# A nanobody against MraZ, one side chain at a time

A glutamate on a strand of the transcriptional regulator MraZ, from Nevskiaceae, meets two loops of this nanobody at once. CDR2 offers it aromatic rings and a hydrogen-bonding serine, while CDR3 pairs with its backbone. Nearby helices complete the site with a mix of nonpolar and charged side chains. Every structure and binding outcome here is computed, and none is measured.

The target sequence: MFAGSHQVSIDDKGRLAIPARFRQSLSESCGGRLVLTTGPDPCVEIYPQPEFERIVRDIEAMEDRLIAERLKKVVIGFAVETTMDAQGRVLLQPMLRKRARTDPSSEAVLMGQHTRFDLWSQALWDERFGEGSDLFGSLEDAFRTLKR

The starting nanobody: QVQLQESGGGLVQAGGSLRLSCAASGRTFSGGSMGWYRQAPGKEREFVATIFSFGAALYADSVKGRFTISRDNAKNTVYLQMNSLKPEDTAVYYCAAPGEELKAGGDLRAEYVGYWGQGTQVTVSS

Predicted complex (target, then binder):
Amino acid sequence: MFAGSHQVSIDDKGRLAIPARFRQSLSESCGGRLVLTTGPDPCVEIYPQPEFERIVRDIEAMEDRLIAERLKKVVIGFAVETTMDAQGRVLLQPMLRKRARTDPSSEAVLMGQHTRFDLWSQALWDERFGEGSDLFGSLEDAFRTLKR
Amino acid sequence: QVQLQESGGGLVQAGGSLRLSCAASGRTFSGGSMGWYRQAPGKEREFVATIFSFGAALYADSVKGRFTISRDNAKNTVYLQMNSLKPEDTAVYYCAAPGEELKAGGDLRAEYVGYWGQGTQVTVSS
């Protein structure tokens, strides 16, 4: 559902404006209700509330209870419920901004990840995905296994 | 402003049960996440449980399996059912809600709590 990389700005109050093309879909599917959290990457993960509820159910159903508990401490422990405002903006909470370095009045990249978004500070995005990154070379064998 | 009122504390024997309630009121309360903390004498306030508006919950390891957090969104009330109580559970229990800059939030770490209740004493005798 959500795809592509979108150049975005974080305003002086720490708000991210969701790109307009996604606002109607989010309003219709989840009333603009979102959950912000983080994961193994230093970025903000942004979920429609129904998708986050599914993630929580999947963690609760995991066979390995030790791993499930560690995942809950991050995924649920950083989680913040929010709703897009009338201008399609969401507030990034201080802890999430600190984790992802998505400071007020800064540039960022919003990446569609099918069922969620990942929000990267511009600097961390350039480091991980920019021209100097060895990411693309490191995936060469994986791409060979993909039928395209 | 949000006001939080706890009730249901008291004295109970080890192995017993109590049910705490916390009612939230005020023009700025939007029904976001709510939670419980506790503070034993001479110790720092510690996290007990939190519940999201849609019912997902997180528990401290020390209470998991014995305590259950629940909510009634129509009444803006959160409950803590405490079973198999131990003397170590003796503390003042505080209801917590996020601050006004959070319209709906699950982050109830103590540094992000915007509103605390007055507290209710739970004493578990051995």

That glutamate is the target's Glu81. Numbering runs sequentially along each chain and follows no antibody scheme. Each design makes one change to the template, meaning the best nanobody so far, and is compared with it.

## Both loops around the target's Glu81

Is predicted binding to MraZ enhanced by p.Phe52Lys? No, it is greatly diminished. The binder's Phe52, in CDR2, rests against the target's Ile76, Ala79 and Glu81, whereas the lysine design cannot be placed on the target with confidence. A positive charge near a glutamate looks attractive, but it probably cannot make up for the lost nonpolar surface.

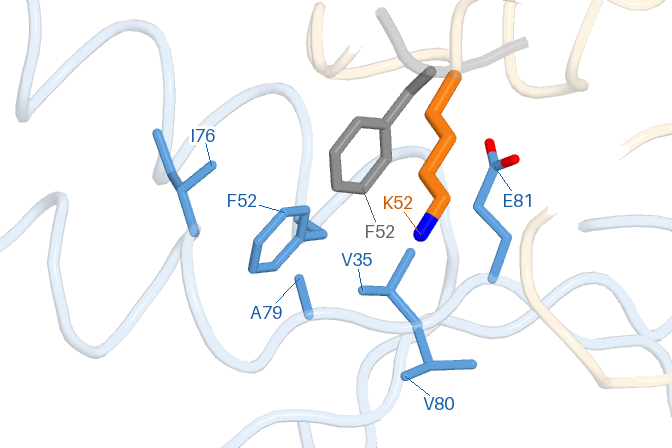
The p.Phe52Lys change, with the old side chain in gray, the new one in orange and target residues including Ile76, Ala79 and Glu81 in blue. Throughout, dashed lines are the polar contacts of just the one model drawn; the discussion ignores those that don't recur across predictions.

If we introduce p.Ala104Val in CDR3, does binding go down? No, it is predicted to hold steady, and the template stays as it is. Alanine lies against the target's Glu81 and shares a backbone hydrogen bond with it. Valine only grazes the target's Val80, and the binder's Tyr112 leaves the target's Pro94. The contacts do not explain why these losses cost so little.

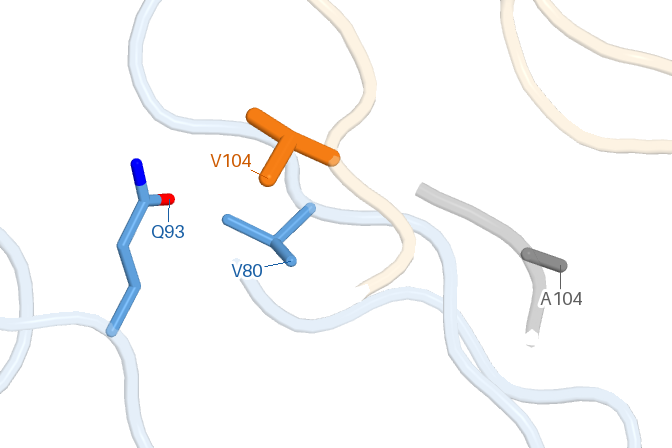
The p.Ala104Val change near the target's Val80 and Gln93, with the old binder laid onto the new pose.

Would p.Phe54Thr in CDR2 tighten or loosen the grip? Loosen it considerably, according to the prediction. The binder's Phe54 nestles among the target's Val35, Gln49, Phe52, Glu53 and Glu81, bridging helix and strands. With threonine, no reliable arrangement emerges, presumably because a short, polar side chain cannot fill the space of a ring.

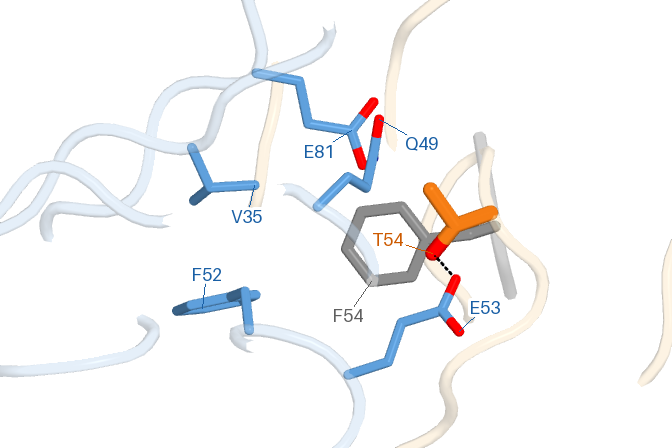
The p.Phe54Thr change among the target's Val35, Gln49, Phe52, Glu53 and Glu81.

Does the p.Ala104Gly design bind more tightly than the template? Yes, it is predicted to, and it becomes the new template. Glycine gives up alanine's packing against the target's Glu81 but keeps the backbone hydrogen bond, and the binder's Lys103 now reaches the target's Thr82. Having no side chain may let this stretch of CDR3 settle more comfortably along the strand.

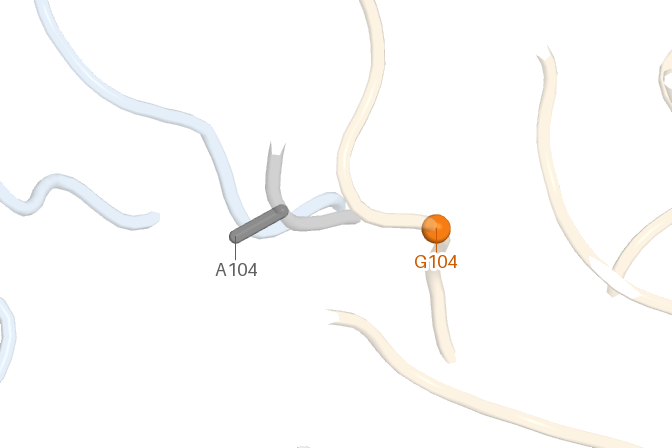
The p.Ala104Gly change, with the old binder laid onto the new pose.

Should p.Phe52Val be considered a downgrade from this template? No, it is essentially a lateral move in predicted binding, and it is not kept. Valine only brushes the target's Ile76 and Glu81, where the ring sat snugly. Elsewhere, the binder's Ser53 gains a hydrogen bond to the target's Gln49, and its Leu58 meets the target's Lys73. The binder's Phe54 trades the target's Gln49 for Val56, while its Lys103 leaves the target's Thr82. This rearrangement may offset the missing ring.

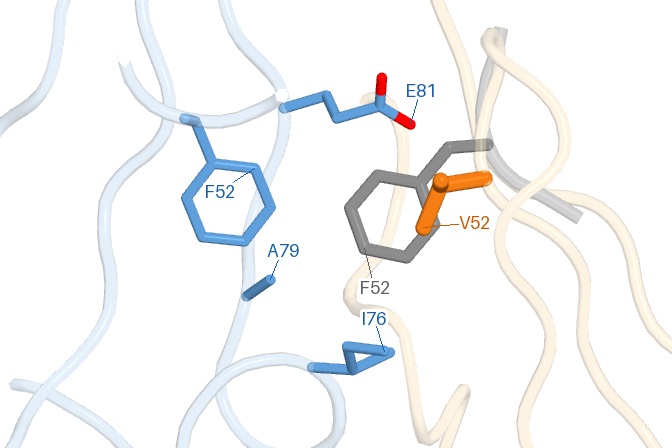
The p.Phe52Val change beside the target's Phe52, Ile76, Ala79 and Glu81.

Is binding enhanced by p.Phe54Tyr? No, the prediction has it sharply diminished. In the template, this ring presses against the target's Gln49, Phe52 and Glu53, but with tyrosine the complex has no dependable structure. The only addition is a hydroxyl group, which suggests that the pocket lacks either the room or a hydrogen-bonding partner for it.

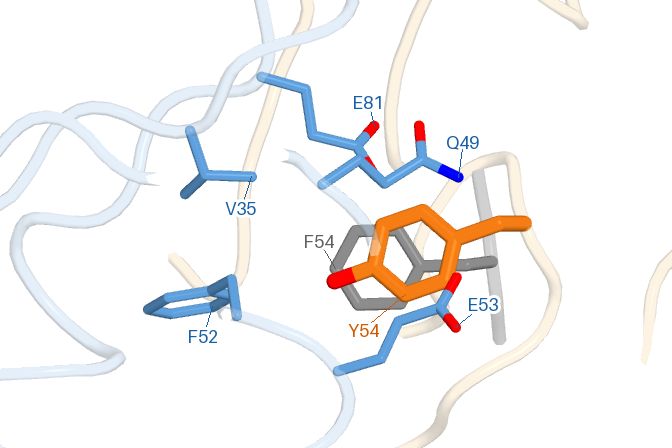
The p.Phe54Tyr change surrounded by the target's Val35, Gln49, Phe52, Glu53 and Glu81.

## CDR3 along the target's loops and strands

So if we introduce p.Gly106Ala, does binding go down? Yes, predicted binding drops. The binder's Gly106 makes a backbone hydrogen bond with the target's Ala79, while alanine loses that bond and merely skims the target's Gly77. Pairing here probably needs a close approach or a backbone shape that even a methyl group disturbs.

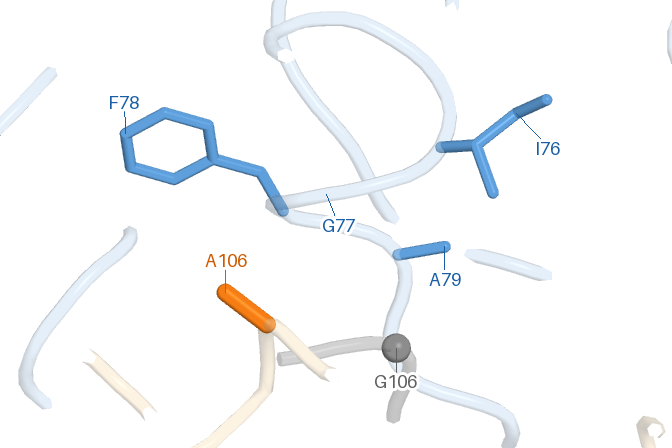
The p.Gly106Ala change next to the target's Ile76, Gly77, Phe78 and Ala79.

Would p.Leu102Ile tighten or loosen the modelled grip? Likely neither, so leucine stays. It leans on the target's Leu91, and isoleucine keeps that contact while adding the target's Gln93. The two side chains have the same size and similar greasiness, and this spot seems indifferent to where they branch.

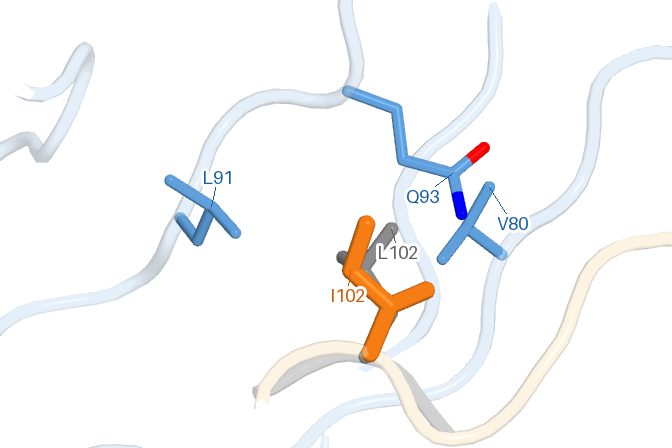
The p.Leu102Ile change with the target's Val80, Leu91 and Gln93.

## CDR2 near the target's Lys73

Does the p.Leu58Tyr design bind MraZ more tightly than the template? Yes, far more tightly in the prediction, and the change is carried forward. Leucine hardly reaches the target's Gly77, whereas tyrosine lies across the target's Lys73, Ile76 and Gly77. In CDR3, the binder's Leu108 also picks up the target's Gln93. A glycine leaves an open patch on a helix, and a broad, flat ring is plausibly a good shape to cover it.

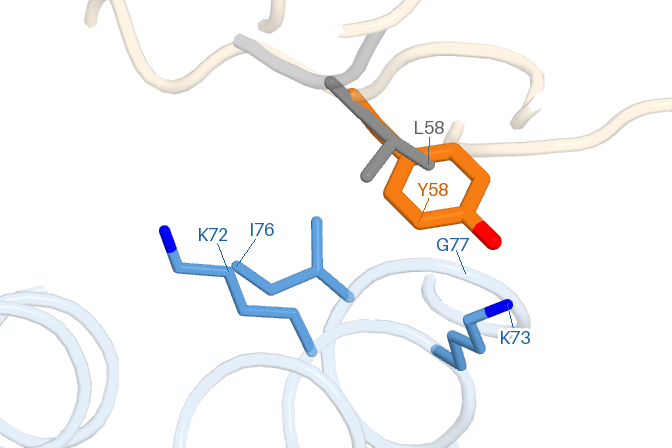
The p.Leu58Tyr change beside the target's Lys72, Lys73, Ile76 and Gly77.

## CDR3 from the strands to the target's Met95

Is p.Glu101Trp a downgrade from the template? Yes, a predicted downgrade. Glutamate makes only glancing contact with the target's Thr82 and Leu91. Tryptophan settles onto Leu91, and the binder's Ser33 gains a hydrogen bond to the target's Glu81. However, the binder's Phe54, Lys103 and Leu108 lose the target's Val35, Thr82 and Gln93, respectively. The bulky ring seems to gain its contact by unsettling others.

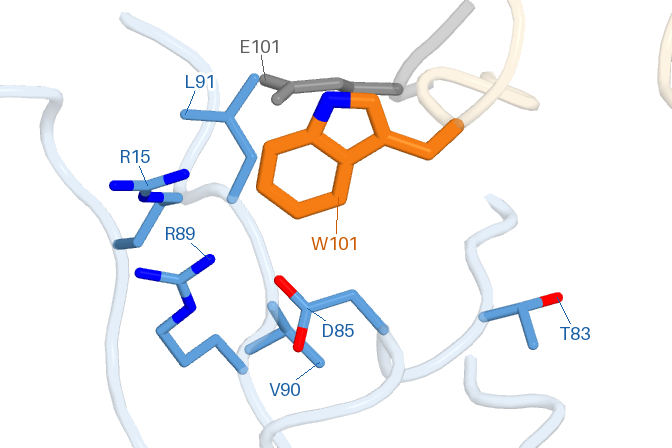
The p.Glu101Trp change with target residues including Thr83, Arg89 and Leu91.

Is binding enhanced by p.Arg109Leu? No, it is predicted to be much diminished. The binder's Arg109, which touches the target's Met95 in the starting design, sits near the like charge of the target's Lys98 in the template. Leucine removes that apparent repulsion and scarcely meets Met95. The contacts do not account for so large a loss, though arginine's length or polarity may help support the loop.

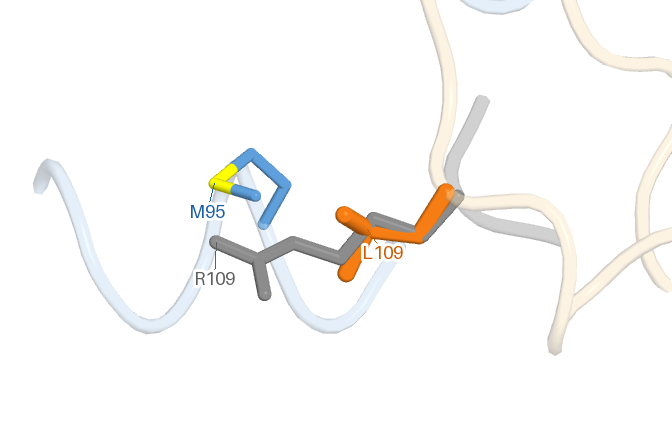
The p.Arg109Leu change near the target's Met95.

If we introduce p.Gly105Leu, does binding go down? Yes, it is expected to drop. Glycine lightly touches the target's Ala79 and Val80, and leucine, for all its extra surface, finds no stable partner. The binder's Phe54 also loses the target's Val35, and its Leu108 loses the target's Gln93. A large side chain here may distort the loop between the backbone bonds on either side.

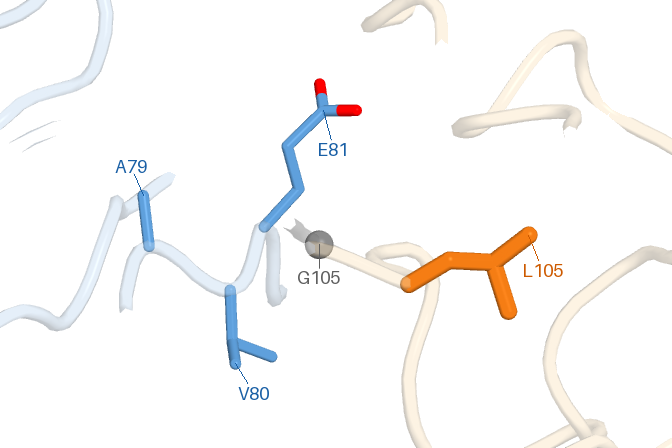
The p.Gly105Leu change alongside the target's Ala79, Val80 and Glu81.

## Side chains facing the target's helices

Would p.Phe52Ile tighten or loosen the grip? The prediction is that it loosens greatly. The ring's contacts with the target's Ile76, Ala79 and Glu81 give way to a complex too uncertain to interpret. Branching near the backbone cannot be the whole reason, since valine shares that feature and is tolerated. Isoleucine's extra carbon may matter, or the template's newer Tyr58 may limit rearrangement, but the contacts cannot settle it.

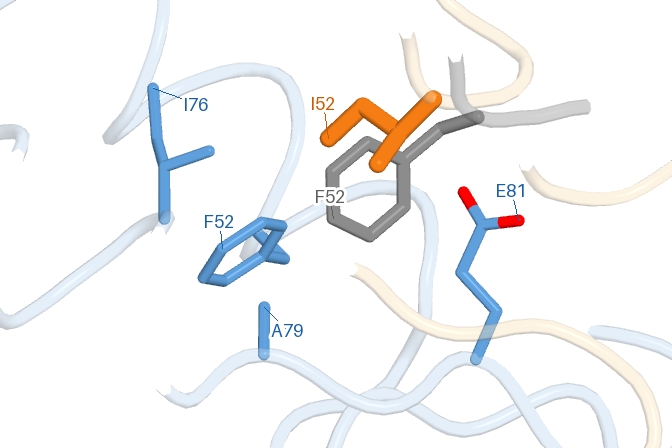
The p.Phe52Ile change among the target's Phe52, Ile76, Ala79 and Glu81.

Does the p.Ala56Ile design bind more tightly than the template? Yes, its computed binding is tighter, and it takes over as the template. Alanine, in CDR2, only just reaches the target's Val56. Isoleucine fits against the target's Phe52, Glu53, Val56 and Ile76, although the binder's Leu108 lets go of the target's Gln93. The larger side chain appears to fill a mostly nonpolar gap between helices.

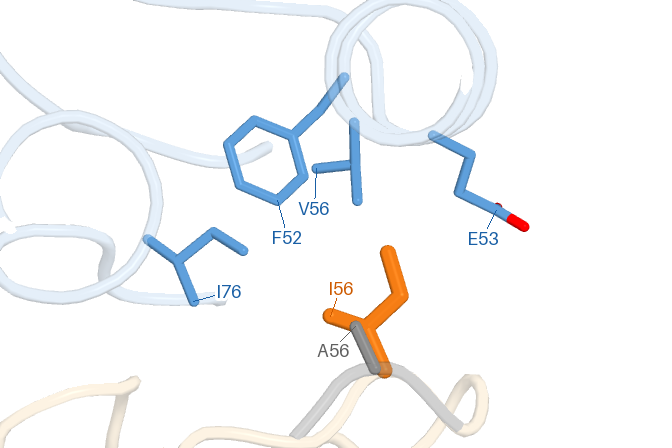
The p.Ala56Ile change with the target's Phe52, Glu53, Val56 and Ile76.

Should p.Tyr112Arg in CDR3 count as a downgrade? Yes, it is a step down in predicted binding. Tyrosine rests on the target's Pro94, while arginine makes no lasting contact, and the binder's Ser33 loses a backbone hydrogen bond to the target's Glu81. Aromatic faces pack well against proline rings, and a flexible, charged side chain is probably a poor substitute.

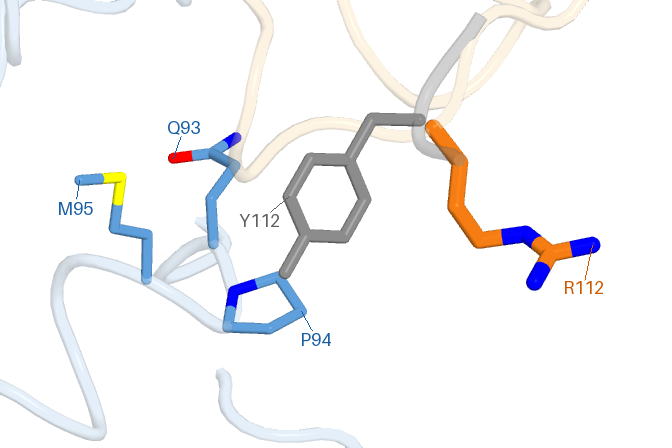
The p.Tyr112Arg change near the target's Gln93, Pro94 and Met95.

Is binding enhanced by p.Phe52Met? No, it is essentially unaltered in the prediction, so phenylalanine remains. Methionine keeps the contact with the target's Ala79 and exchanges Ile76 and Glu81 for the target's own Phe52. Being nonpolar and flexible, it may adapt to the space in a way that isoleucine cannot.

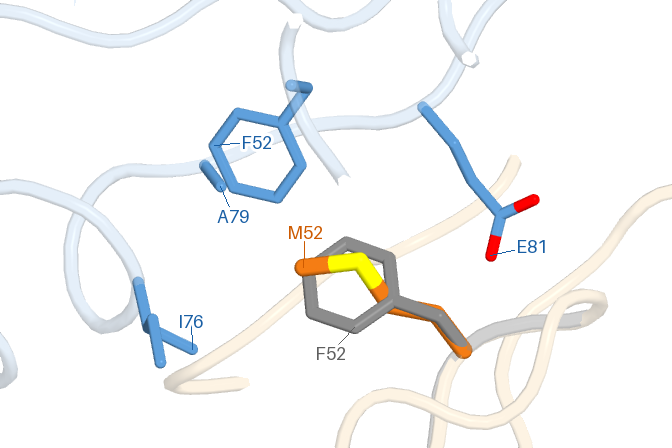
The p.Phe52Met change beside the target's Phe52, Ile76, Ala79 and Glu81.

And if we introduce p.Phe54Leu, does binding go down? Yes, predicted binding drops steeply. Phenylalanine contacts the target's Val35, Gln49, Phe52, Glu53 and Glu81, but the leucine design finds no convincing position on the target. Taken with threonine and tyrosine, this suggests that the pocket needs a side chain that is large, flat and entirely nonpolar.

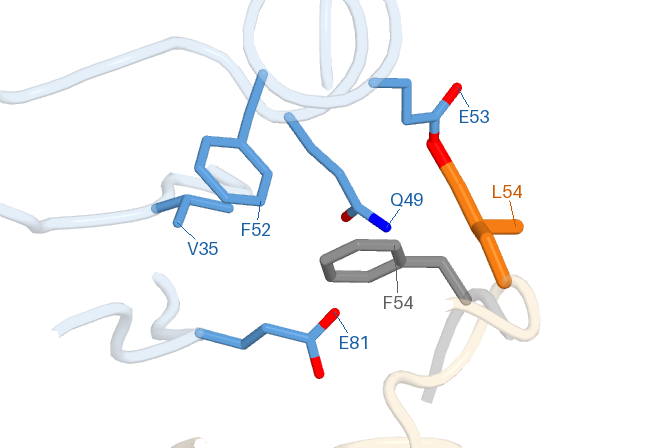
The p.Phe54Leu change among the target's Val35, Gln49, Phe52, Glu53 and Glu81.

## The whole interface

The best design combines p.Ala104Gly, p.Leu58Tyr and p.Ala56Ile. It is predicted to bind far better than the starting nanobody, and its interface is modelled with confidence.

Its sequence: QVQLQESGGGLVQAGGSLRLSCAASGRTFSGGSMGWYRQAPGKEREFVATIFSFGIAYYADSVKGRFTISRDNAKNTVYLQMNSLKPEDTAVYYCAAPGEELKGGGDLRAEYVGYWGQGTQVTVSS

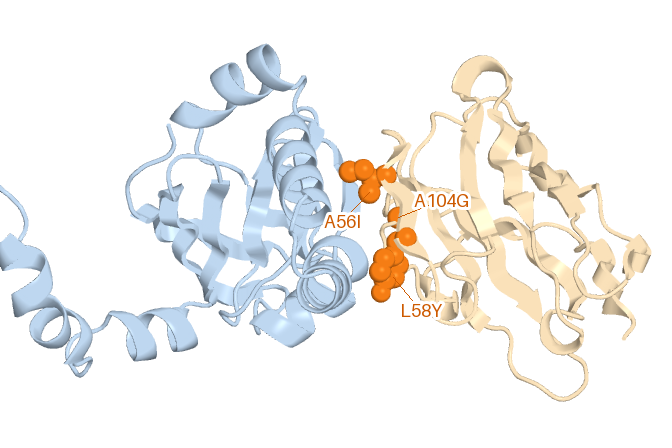
The final complex, with the target in pale blue, the binder in pale orange and the side chains that differ from the start as orange spheres.

The predictions favor a CDR2 that covers the target's helices with substantial nonpolar surface: phenylalanine at 54, isoleucine at 56 and tyrosine at 58. The binder's position 52 accepts phenylalanine, methionine or, in an earlier template, valine. The binder's Ser53 and Ser33 supply hydrogen bonds to the target's Glu81. Its framework residues Asp61 and Lys64 form salt bridges with the target's Lys73 and Glu69, respectively, though no design tests these polar positions directly.

In CDR3, the predictions favor glycines at 104 to 106, with the backbones of Gly104, Gly106 and Asp107 pairing with the target's Glu81, Ala79 and Gly77. Around that stretch, they favor leucine or isoleucine at 102, arginine at 109 and tyrosine at 112.

They argue against lysine or isoleucine at the binder's position 52, even close relatives of phenylalanine at 54, tryptophan at 101 and added side chains at 105 or 106. As modelled, MraZ wants well-fitted side chains against its helices and an unobstructed backbone along its strand.